# Recognition of a MarR family regulator by a nanobody

The target was a MarR family transcriptional regulator from Rhodospirillaceae, possibly a single domain of the full protein.

Target sequence: MPPPLPTTPVPALVLPQQRLLLQLVAMSGDIAVTHTAPSSILWRTLDECVAQRWVDRTEISPGVYKVTLRPRGRAIARAEEAGAPPGADT

Starting nanobody: QVQLQESGGGLVQAGGSLRLSCAASGSTSSIVLTGWYRQAPGKEREQVAGIYSSGSTGYADSVKGRFTISRDNDTVYLQMNSLKPEDTAVYYCAANDATRSGSDDEPGYWGQGTQVTVSS

This is the structural model for those sequences.
């Protein structure tokens, strides 16, 4: 009996630092980062967002990576940017 | 190239505990995220916990403070305490690998699932 594959998005578990990174990329457009501190909060958060397939990380020159939002990452970032307040009354 | 095998499910009374295990085999060094998911009858599948290769963990609000995800080598555990009838579901282990050419339409690898039933 093969395990079911998710054919629809499951609710994402988004950590606060991950959401902030996604929002930054959404507001700034694609960003470039360097691989200078692999244990840094920024790089670890980027690794995590790549692992969730919310962003792409593409090496554009040695040690320099372009970060772009994938559709799911953009949706997560825009859920907050759309101005929906926490605990909205509707 | 990765196989996942869950174990540890079963029947338990409310307030009790269970520990699920997810043993990975194959090309396990490529795993960057392992998660536990659950699907109750008539409900959509949801992620309840995840652990990244970095060691960072995340939890759904419905299980925070009660469930703990951990990793020991190639085995990921889910310690479930203070279980409630609403935790009844089939629990699945799933993992993503570091592939750069893969699609984001499907998760990388899934286990077969293990039933957890919490009776009141």
């Amino acid at each position: 009996m093969p395990p079911p594959l998710p054919t629809t998005p499951v609710p994402a578990l988004v950590l606060p630092q991950q959401r902030l990174l996604l929002q930054l990329v959404a507001m700034s457009g694609d960003i470039a980062v360097t691989h200078t501190a692999p244990s840094s909060i920024l790089w670890r958060t980027l690794d995590e967002c790549v692992a969730q397939r919310w962003v792409d990380r593409t090496e554009i020159s040695p040690g320099v990576y372009k970060v772009t939002l994938r559709p799911r990452g953009r949706a997560i970032a825009r859920a907050e940017e759309a101005g929906a307040p926490p605990g909205a009354d509707t | 190239q990765v196989q996942l095998q869950e174990s540890g499910g079963g029947l338990v009374q409310a307030g009790g505990s269970l520990r699920l295990s997810c043993a990975a085999s194959g090309s396990t060094s490529s795993i960057v995220l392992t998660g536990w998911y659950r699907q109750a009858p008539g409900k959509e599948r949801e992620q309840v916990a995840g652990i990244y290769s970095s060691g960072s963990t995340g939890y759904a609000d419905s299980v925070k403070g009660r469930f703990t995800i951990s990793r020991d080598n190639d085995t990921v555990y889910l310690q479930m305490n203070s279980l409630k009838p609403e935790d009844t579901a089939v629990y699945y282990c799933a993992a993503n690998d570091a592939t750069r050419s893969g699609s984001d339409d499907e998760p990388g690898y899934w286990g077969q699932g293990t039933q957890v039933t919490v009776s009141s």

The site combined a helical face (R44, D47, E48, V50, A51, Q52) with an N-terminal stretch bearing L5, L13, L15, Q17 and Q18. R53, R57, R70 and R72 added positive charge. Numbering runs sequentially along each chain, not by an antibody scheme, and residues belong to the binder unless labelled as the target's.

All structures and binding changes were predicted computationally, and none was confirmed by measurement. Each design was built on, and compared with, the best one so far, called the working design.

## Design 1

Note on V to Y at position 32, S to H at 56, E to W at 106 and P to V at 107: predicted affinity stayed about level.

The binder shifted. Y32 added a hydrogen bond to target Q52, H56 added one to target Q17, and W106 lay against target P9 and R53. However, Y52 lost its bond to target Q52 and N96 its bond to the backbone of target A51, so gains and losses may have cancelled. The starting nanobody remained the working design.

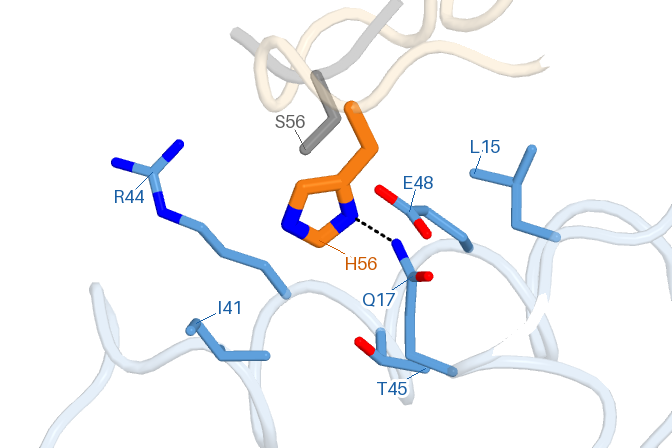
S to H at position 56 near target Q17 and E48, with the old side chain gray, the new one orange and target residues blue. In every panel, a dashed line is a polar contact in that particular model; a bond that most other predictions lack is treated as absent in the text.

## Design 2

The variant with L to R at position 33, S to A at 54, D to N at 104 and P to R at 107 was predicted to bind worse.

No reliable pose emerged. Previously, L33 had rested on target A51 and Q52, S54 had hydrogen-bonded to target E48, and D104 had paired with target R70. Losing those polar partners while adding positive charge near an arginine-rich surface may have been costly. The edits were dropped.

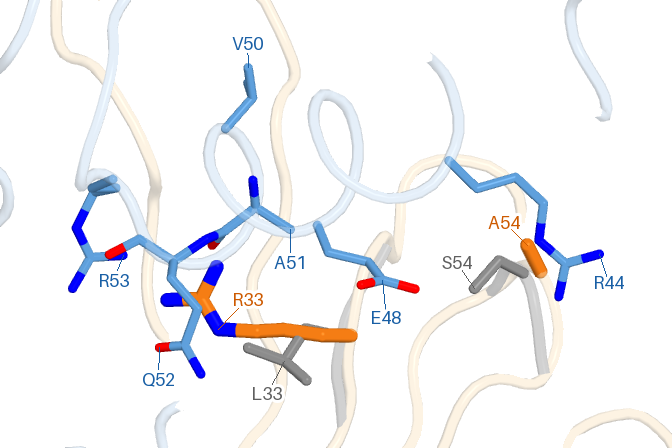
L to R at position 33 and S to A at 54, overlaid on the earlier pose near target R44, E48, A51 and Q52.

## Design 3

With L to I at position 33, G to V at 58 and R to H at 100, the predicted grip on the target tightened.

In CDR2, G58 had scarcely reached target L13 and L15, whereas V58 packed against both. I33 made lighter contact than leucine, and H100, like the arginine, only grazed target V50. Covering the leucines with a nonpolar side chain was the likeliest benefit, though it was not tested alone. This became the working design.

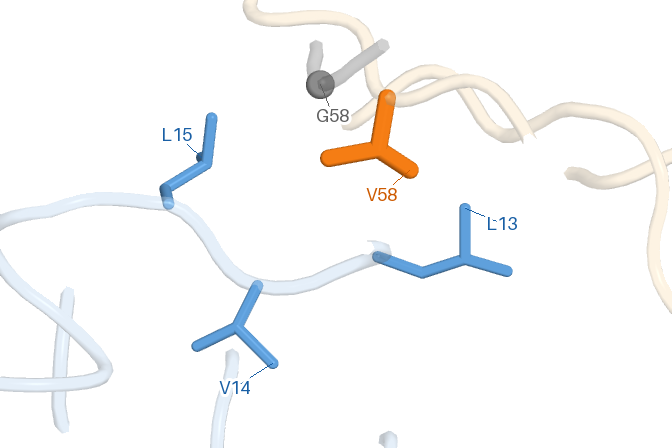
G to V at position 58 beside target L13 and L15.

## Design 4

Together, V to L at position 32, Y to F at 52, D to E at 104 and D to P at 105 appeared to impair predicted binding severely.

The complex could not be modelled with confidence. Y52 in CDR2 had packed against target L15, Q18 and E48 and hydrogen-bonded to target Q18 and Q52. Phenylalanine kept the ring but lacked the hydroxyl, and proline could not reproduce the salt bridge from D105 to target R70. Either loss may have mattered, and no edit was kept.

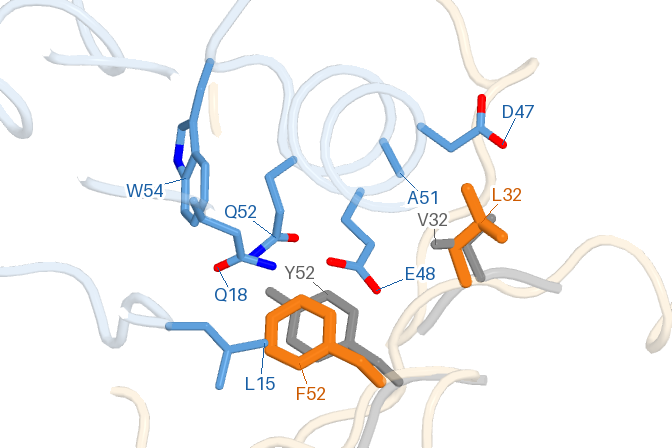
Y to F at position 52 and V to L at 32 near target Q18, E48, A51 and Q52.

## Design 5

Here Y to H at position 52, A to L at 98, D to N at 104 and D to L at 105 were examined. Predicted binding was greatly diminished.

The shorter H52 still met target E48 but lost the tyrosine's other packing and its hydrogen bonds. In CDR3, L98 stayed on target D47 and V50 without the backbone bond to target R57, and L105 exchanged the salt bridge for contact with target P9. Depleted polar contacts plausibly explained the decline, and the design was set aside.

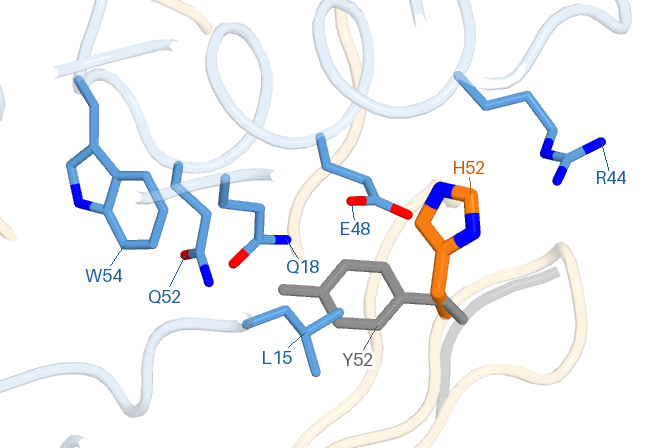
Y to H at position 52 among target L15, Q18, E48 and Q52.

## Design 6

Note on V to L at position 32, S to D at 54, S to K at 103 and G to M at 108: predicted affinity fell sharply.

D54 gained a salt bridge to target R44 but sat close to the like charge of target E48. L32 spread onto target D47, the backbone bond at 103 moved from target R70 to R53, and A98 lost its hold on target V50 and R57. Repulsion or the loss at A98 may have outweighed the new ion pair. Nothing was carried forward.

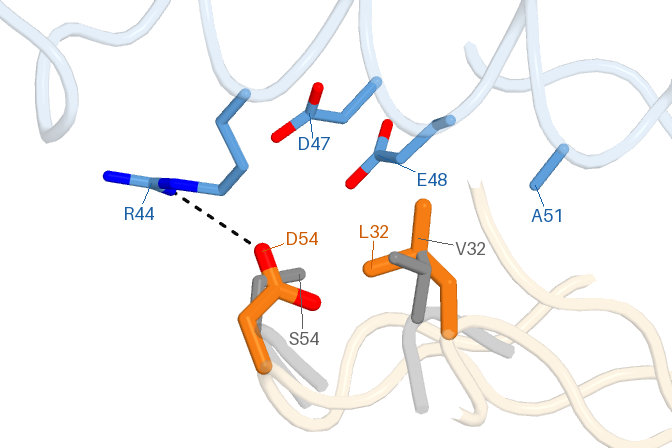
V to L at position 32 and S to D at 54 near target R44, D47, E48 and A51.

## Design 7

The variant with I to D at position 33, Y to K at 52, V to T at 58 and A to L at 98 was predicted to bind far worse.

Its placement was uncertain. The edits removed the aromatic ring at 52, put a hydroxyl where V58 had covered target L13 and L15, and introduced a charge at 33 in CDR1. Any of these could have disrupted packing, and all were discarded.

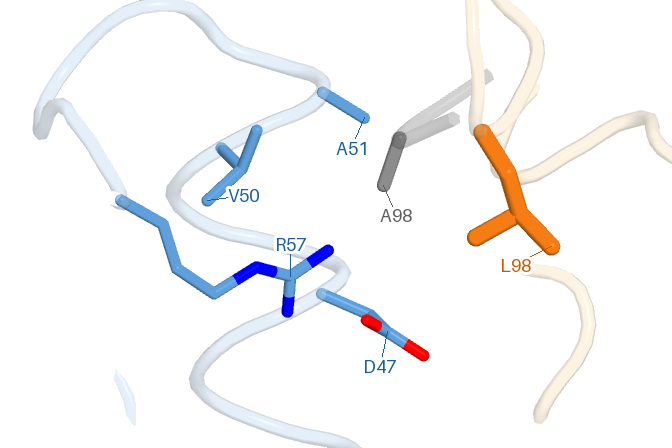
A to L at position 98, overlaid on the earlier pose near target D47, V50 and R57.

## Design 8

With V to K at position 32, S to H at 56, G to Y at 102 and G to E at 108, the predicted grip neither tightened nor loosened appreciably.

In a shifted pose, H56 packed against target L15 and hydrogen-bonded to target E48, while Y102 preserved the backbone bond to target R70. K32 lost the valine's contact with target E48, and A98 left target D47 and V50. The exchange seemed even, and the working design stood.

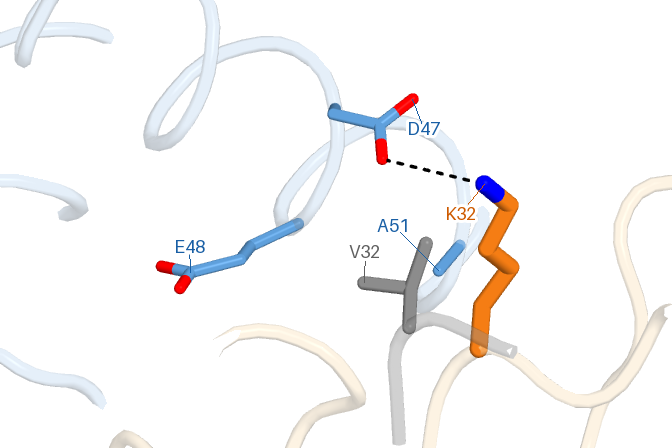
V to K at position 32 near target D47, E48 and A51.

## Design 9

The combination of Y to F at position 59, A to I at 98, D to H at 104 and D to Q at 105 appeared to have little effect on predicted binding.

I98 still rested on target D47 and V50, although its backbone bond to target R57 disappeared, as did the salt bridge from 105 to target R70. I33 and W110 gained packing. These losses resembled those in design 5, which suggested that position 52 had mattered more there. The edits were not adopted.

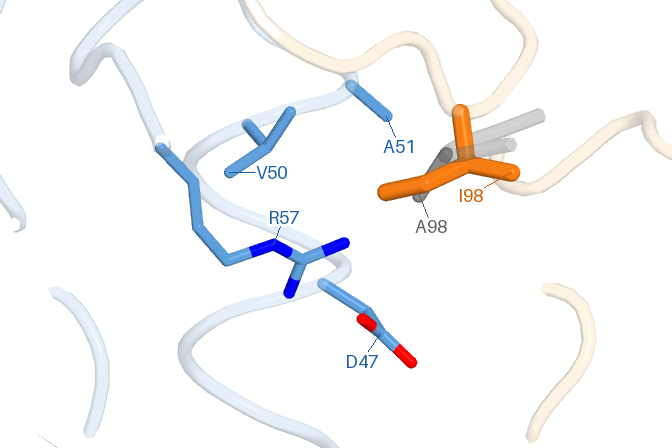
A to I at position 98 beside target D47, V50 and R57.

## Design 10

Here Y to R at position 52, V to F at 58, Y to T at 59 and G to D at 102 were examined. Predicted binding dropped steeply.

No dependable pose was available to explain this. Arginine might have paired with target E48, but was probably a poor substitute for the tyrosine ring, and F58 may have crowded target L13 and L15. The working design was retained.

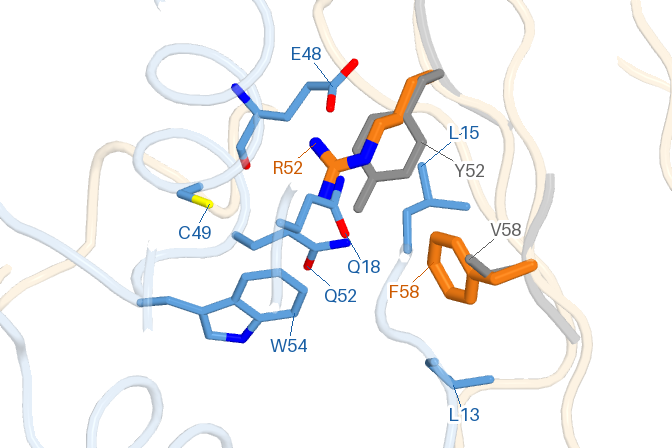
Y to R at position 52 and V to F at 58, overlaid on the earlier pose near target L13, L15, Q18 and E48.

## Design 11

Note on I to N at position 33, Y to E at 59, N to Q at 96 and G to L at 102: predicted affinity weakened.

N96 had hydrogen-bonded to the backbone of target A51, but the longer Q96 merely brushed it. L102 lost the backbone bond to target R70. As the binder shifted, framework residues R45 and Q47 gained contacts while V32, Y52 and A98 each lost packing, apparently a poor trade. The edits were dropped.

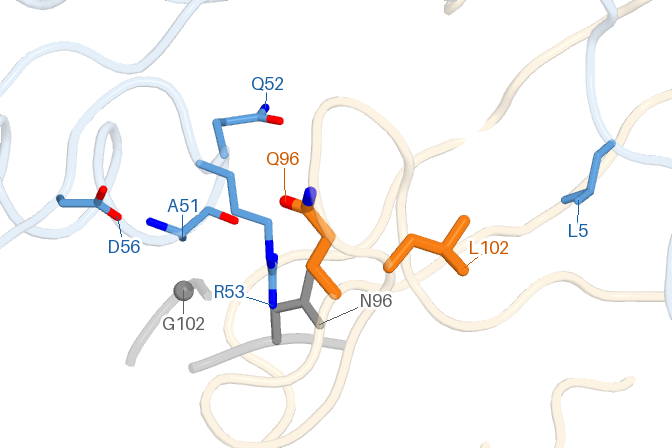
N to Q at position 96 and G to L at 102 near target L5, A51 and R53.

## Design 12

The variant with I to T at position 33, S to G at 56 and E to D at 106 was predicted to bind worse.

D106 formed a salt bridge with target R53 in place of a backbone bond. T33 touched the target as lightly as isoleucine had, and G56 gave up a faint contact with target L15. These small changes did not clearly explain the outcome, and none was kept.

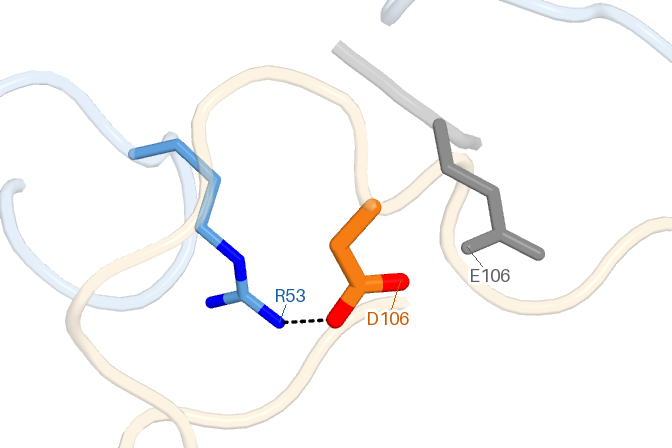
E to D at position 106 beside target R53, with the old binder overlaid on the new pose.

## Design 13

With Y to K at position 52, Y to M at 59, N to F at 96 and G to A at 108, the predicted grip loosened greatly.

The binder found no convincing placement. Flexible lysine lacked the flat packing surface of Y52, and phenylalanine had no counterpart to the N96 amide that suited the backbone of target A51. Both were plausible causes, and the design was abandoned.

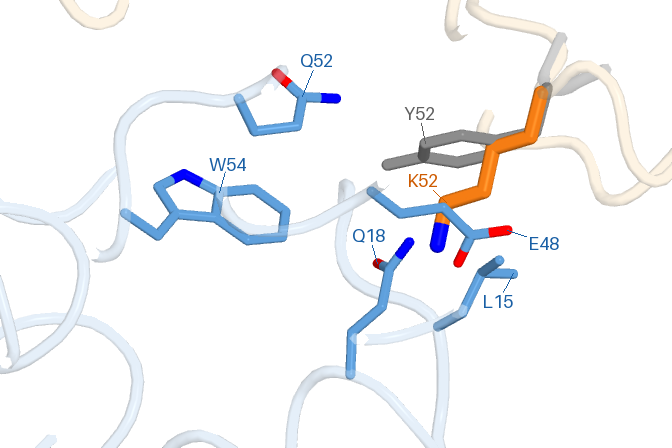
Y to K at position 52, overlaid on the earlier pose near target L15, Q18, E48 and Q52.

## Design 14

Together, S to D at position 56, Y to I at 59, G to E at 102 and E to D at 106 appeared to improve predicted binding.

D56 packed against target L15 and hydrogen-bonded to target Q17, despite the nearby negative charge of target E48. I59, E102 and D106 touched the target only lightly, but A60 gained contact with target L13, and N96 and S101 with target R53. The gain may therefore have been partly indirect. This became the working design.

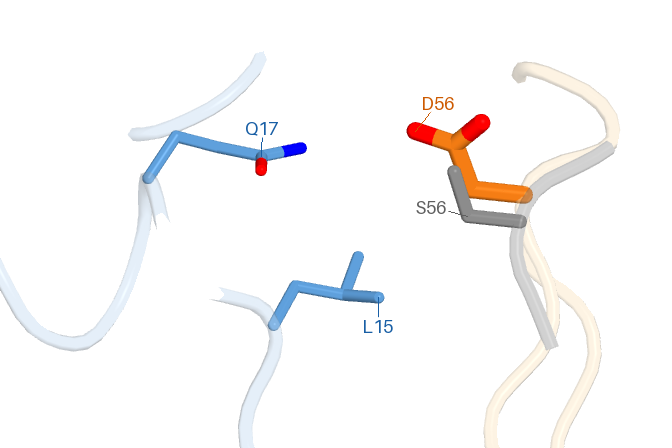
S to D at position 56 beside target L15 and Q17.

## Design 15

Here I to S at position 33, Y to H at 52 and V to F at 58 were examined. Predicted binding was much reduced.

The pose was unresolved. Histidine probably could not match the reach of Y52, as in design 5, and the bulky F58 replaced a valine that had fitted against target L13 and L15. Their effects could not be separated from that of S33, and the edits were discarded.

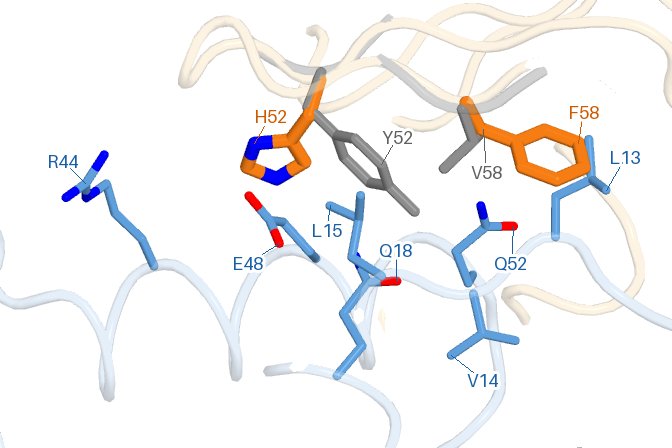
Y to H at position 52 and V to F at 58, overlaid on the earlier pose near target L13, L15, Q18 and Q52.

## Design 16

Note on I to Y at position 59, D to K at 97, T to V at 99 and P to M at 107: predicted affinity improved.

The new side chains, including the restored Y59, only skimmed the target. Position 97 lost its backbone bond to target R53, and D104 lost a salt bridge to target R70. Meanwhile, framework E44 engaged target T7 and T8, and S101 hydrogen-bonded to target R53. Any benefit seemed to arise away from the edited positions. This became the working design.

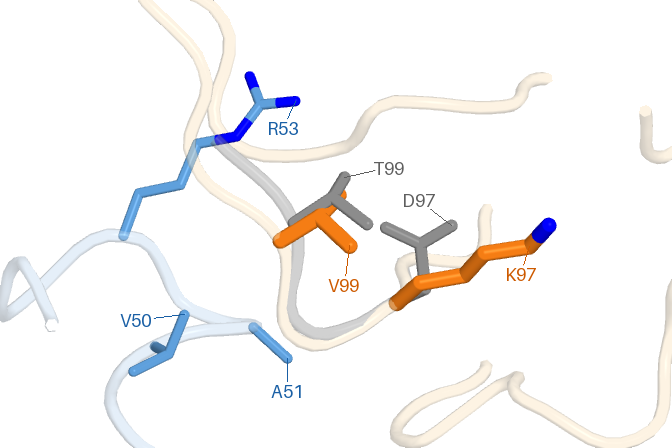
D to K at position 97 and T to V at 99 near target V50, A51 and R53.

## Design 17

The variant with Y to K at position 52, S to V at 103 and G to T at 108 was predicted to bind far worse.

No trustworthy pose was obtained. S103 and G108 had been marginal contacts, so the loss of the tyrosine's packing and hydrogen bonds was the likeliest cause. The edits were not kept.

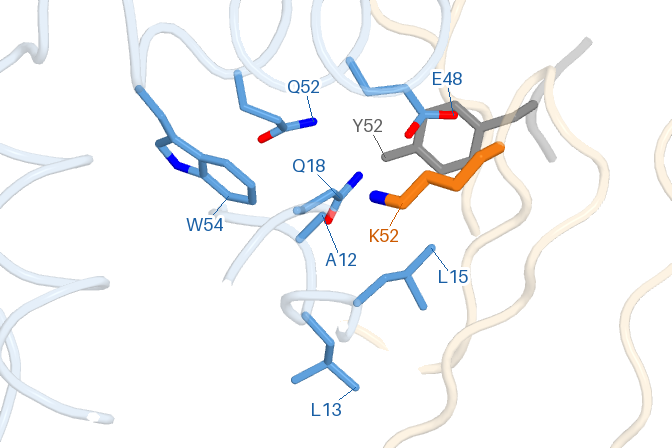
Y to K at position 52 among target L15, Q18, E48 and Q52.

## The final design and what the target wants

Design 16 was the best overall and was predicted to bind far better than the start, with moderate confidence in its modelled interface. It carried I33, D56, V58, K97, V99, H100, E102, D106 and M107.

Final nanobody: QVQLQESGGGLVQAGGSLRLSCAASGSTSSIVITGWYRQAPGKEREQVAGIYSSGDTVYADSVKGRFTISRDNDTVYLQMNSLKPEDTAVYYCAANKAVHSESDDDMGYWGQGTQVTVSS

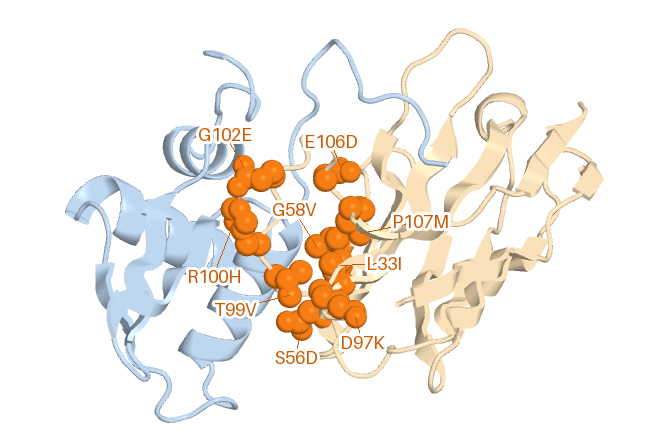
The final complex, with the target pale blue, the binder pale orange and side chains that differ from the start as orange spheres.

The predictions most consistently favored tyrosine at 52, whose ring and hydroxyl suited target L15, Q18, E48 and Q52. Every design that replaced it fared far worse, although each carried other edits. Nearby, they favored a compact nonpolar residue at 58 against target L13 and L15, and a hydrogen-bonding residue at 56, where aspartate reached target Q17.

On the helical face, the favored side chains were modest in size: V32 against target E48 and A51, S54 against target R44, N96 bonded to the backbone of target A51, and A98 against target D47 and V50, with isoleucine tolerated there. Further along CDR3, polar side chains and backbone groups met target R53, R70 and R72, while framework E44, R45, Y92 and W110 held the target's N-terminal stretch.

Besides replacing Y52, the predictions argued more tentatively against polar or charged residues at 33, leucine at 32, aspartate at 54, phenylalanine at 58 and larger residues at 96. A new salt bridge did not by itself ensure better predicted binding.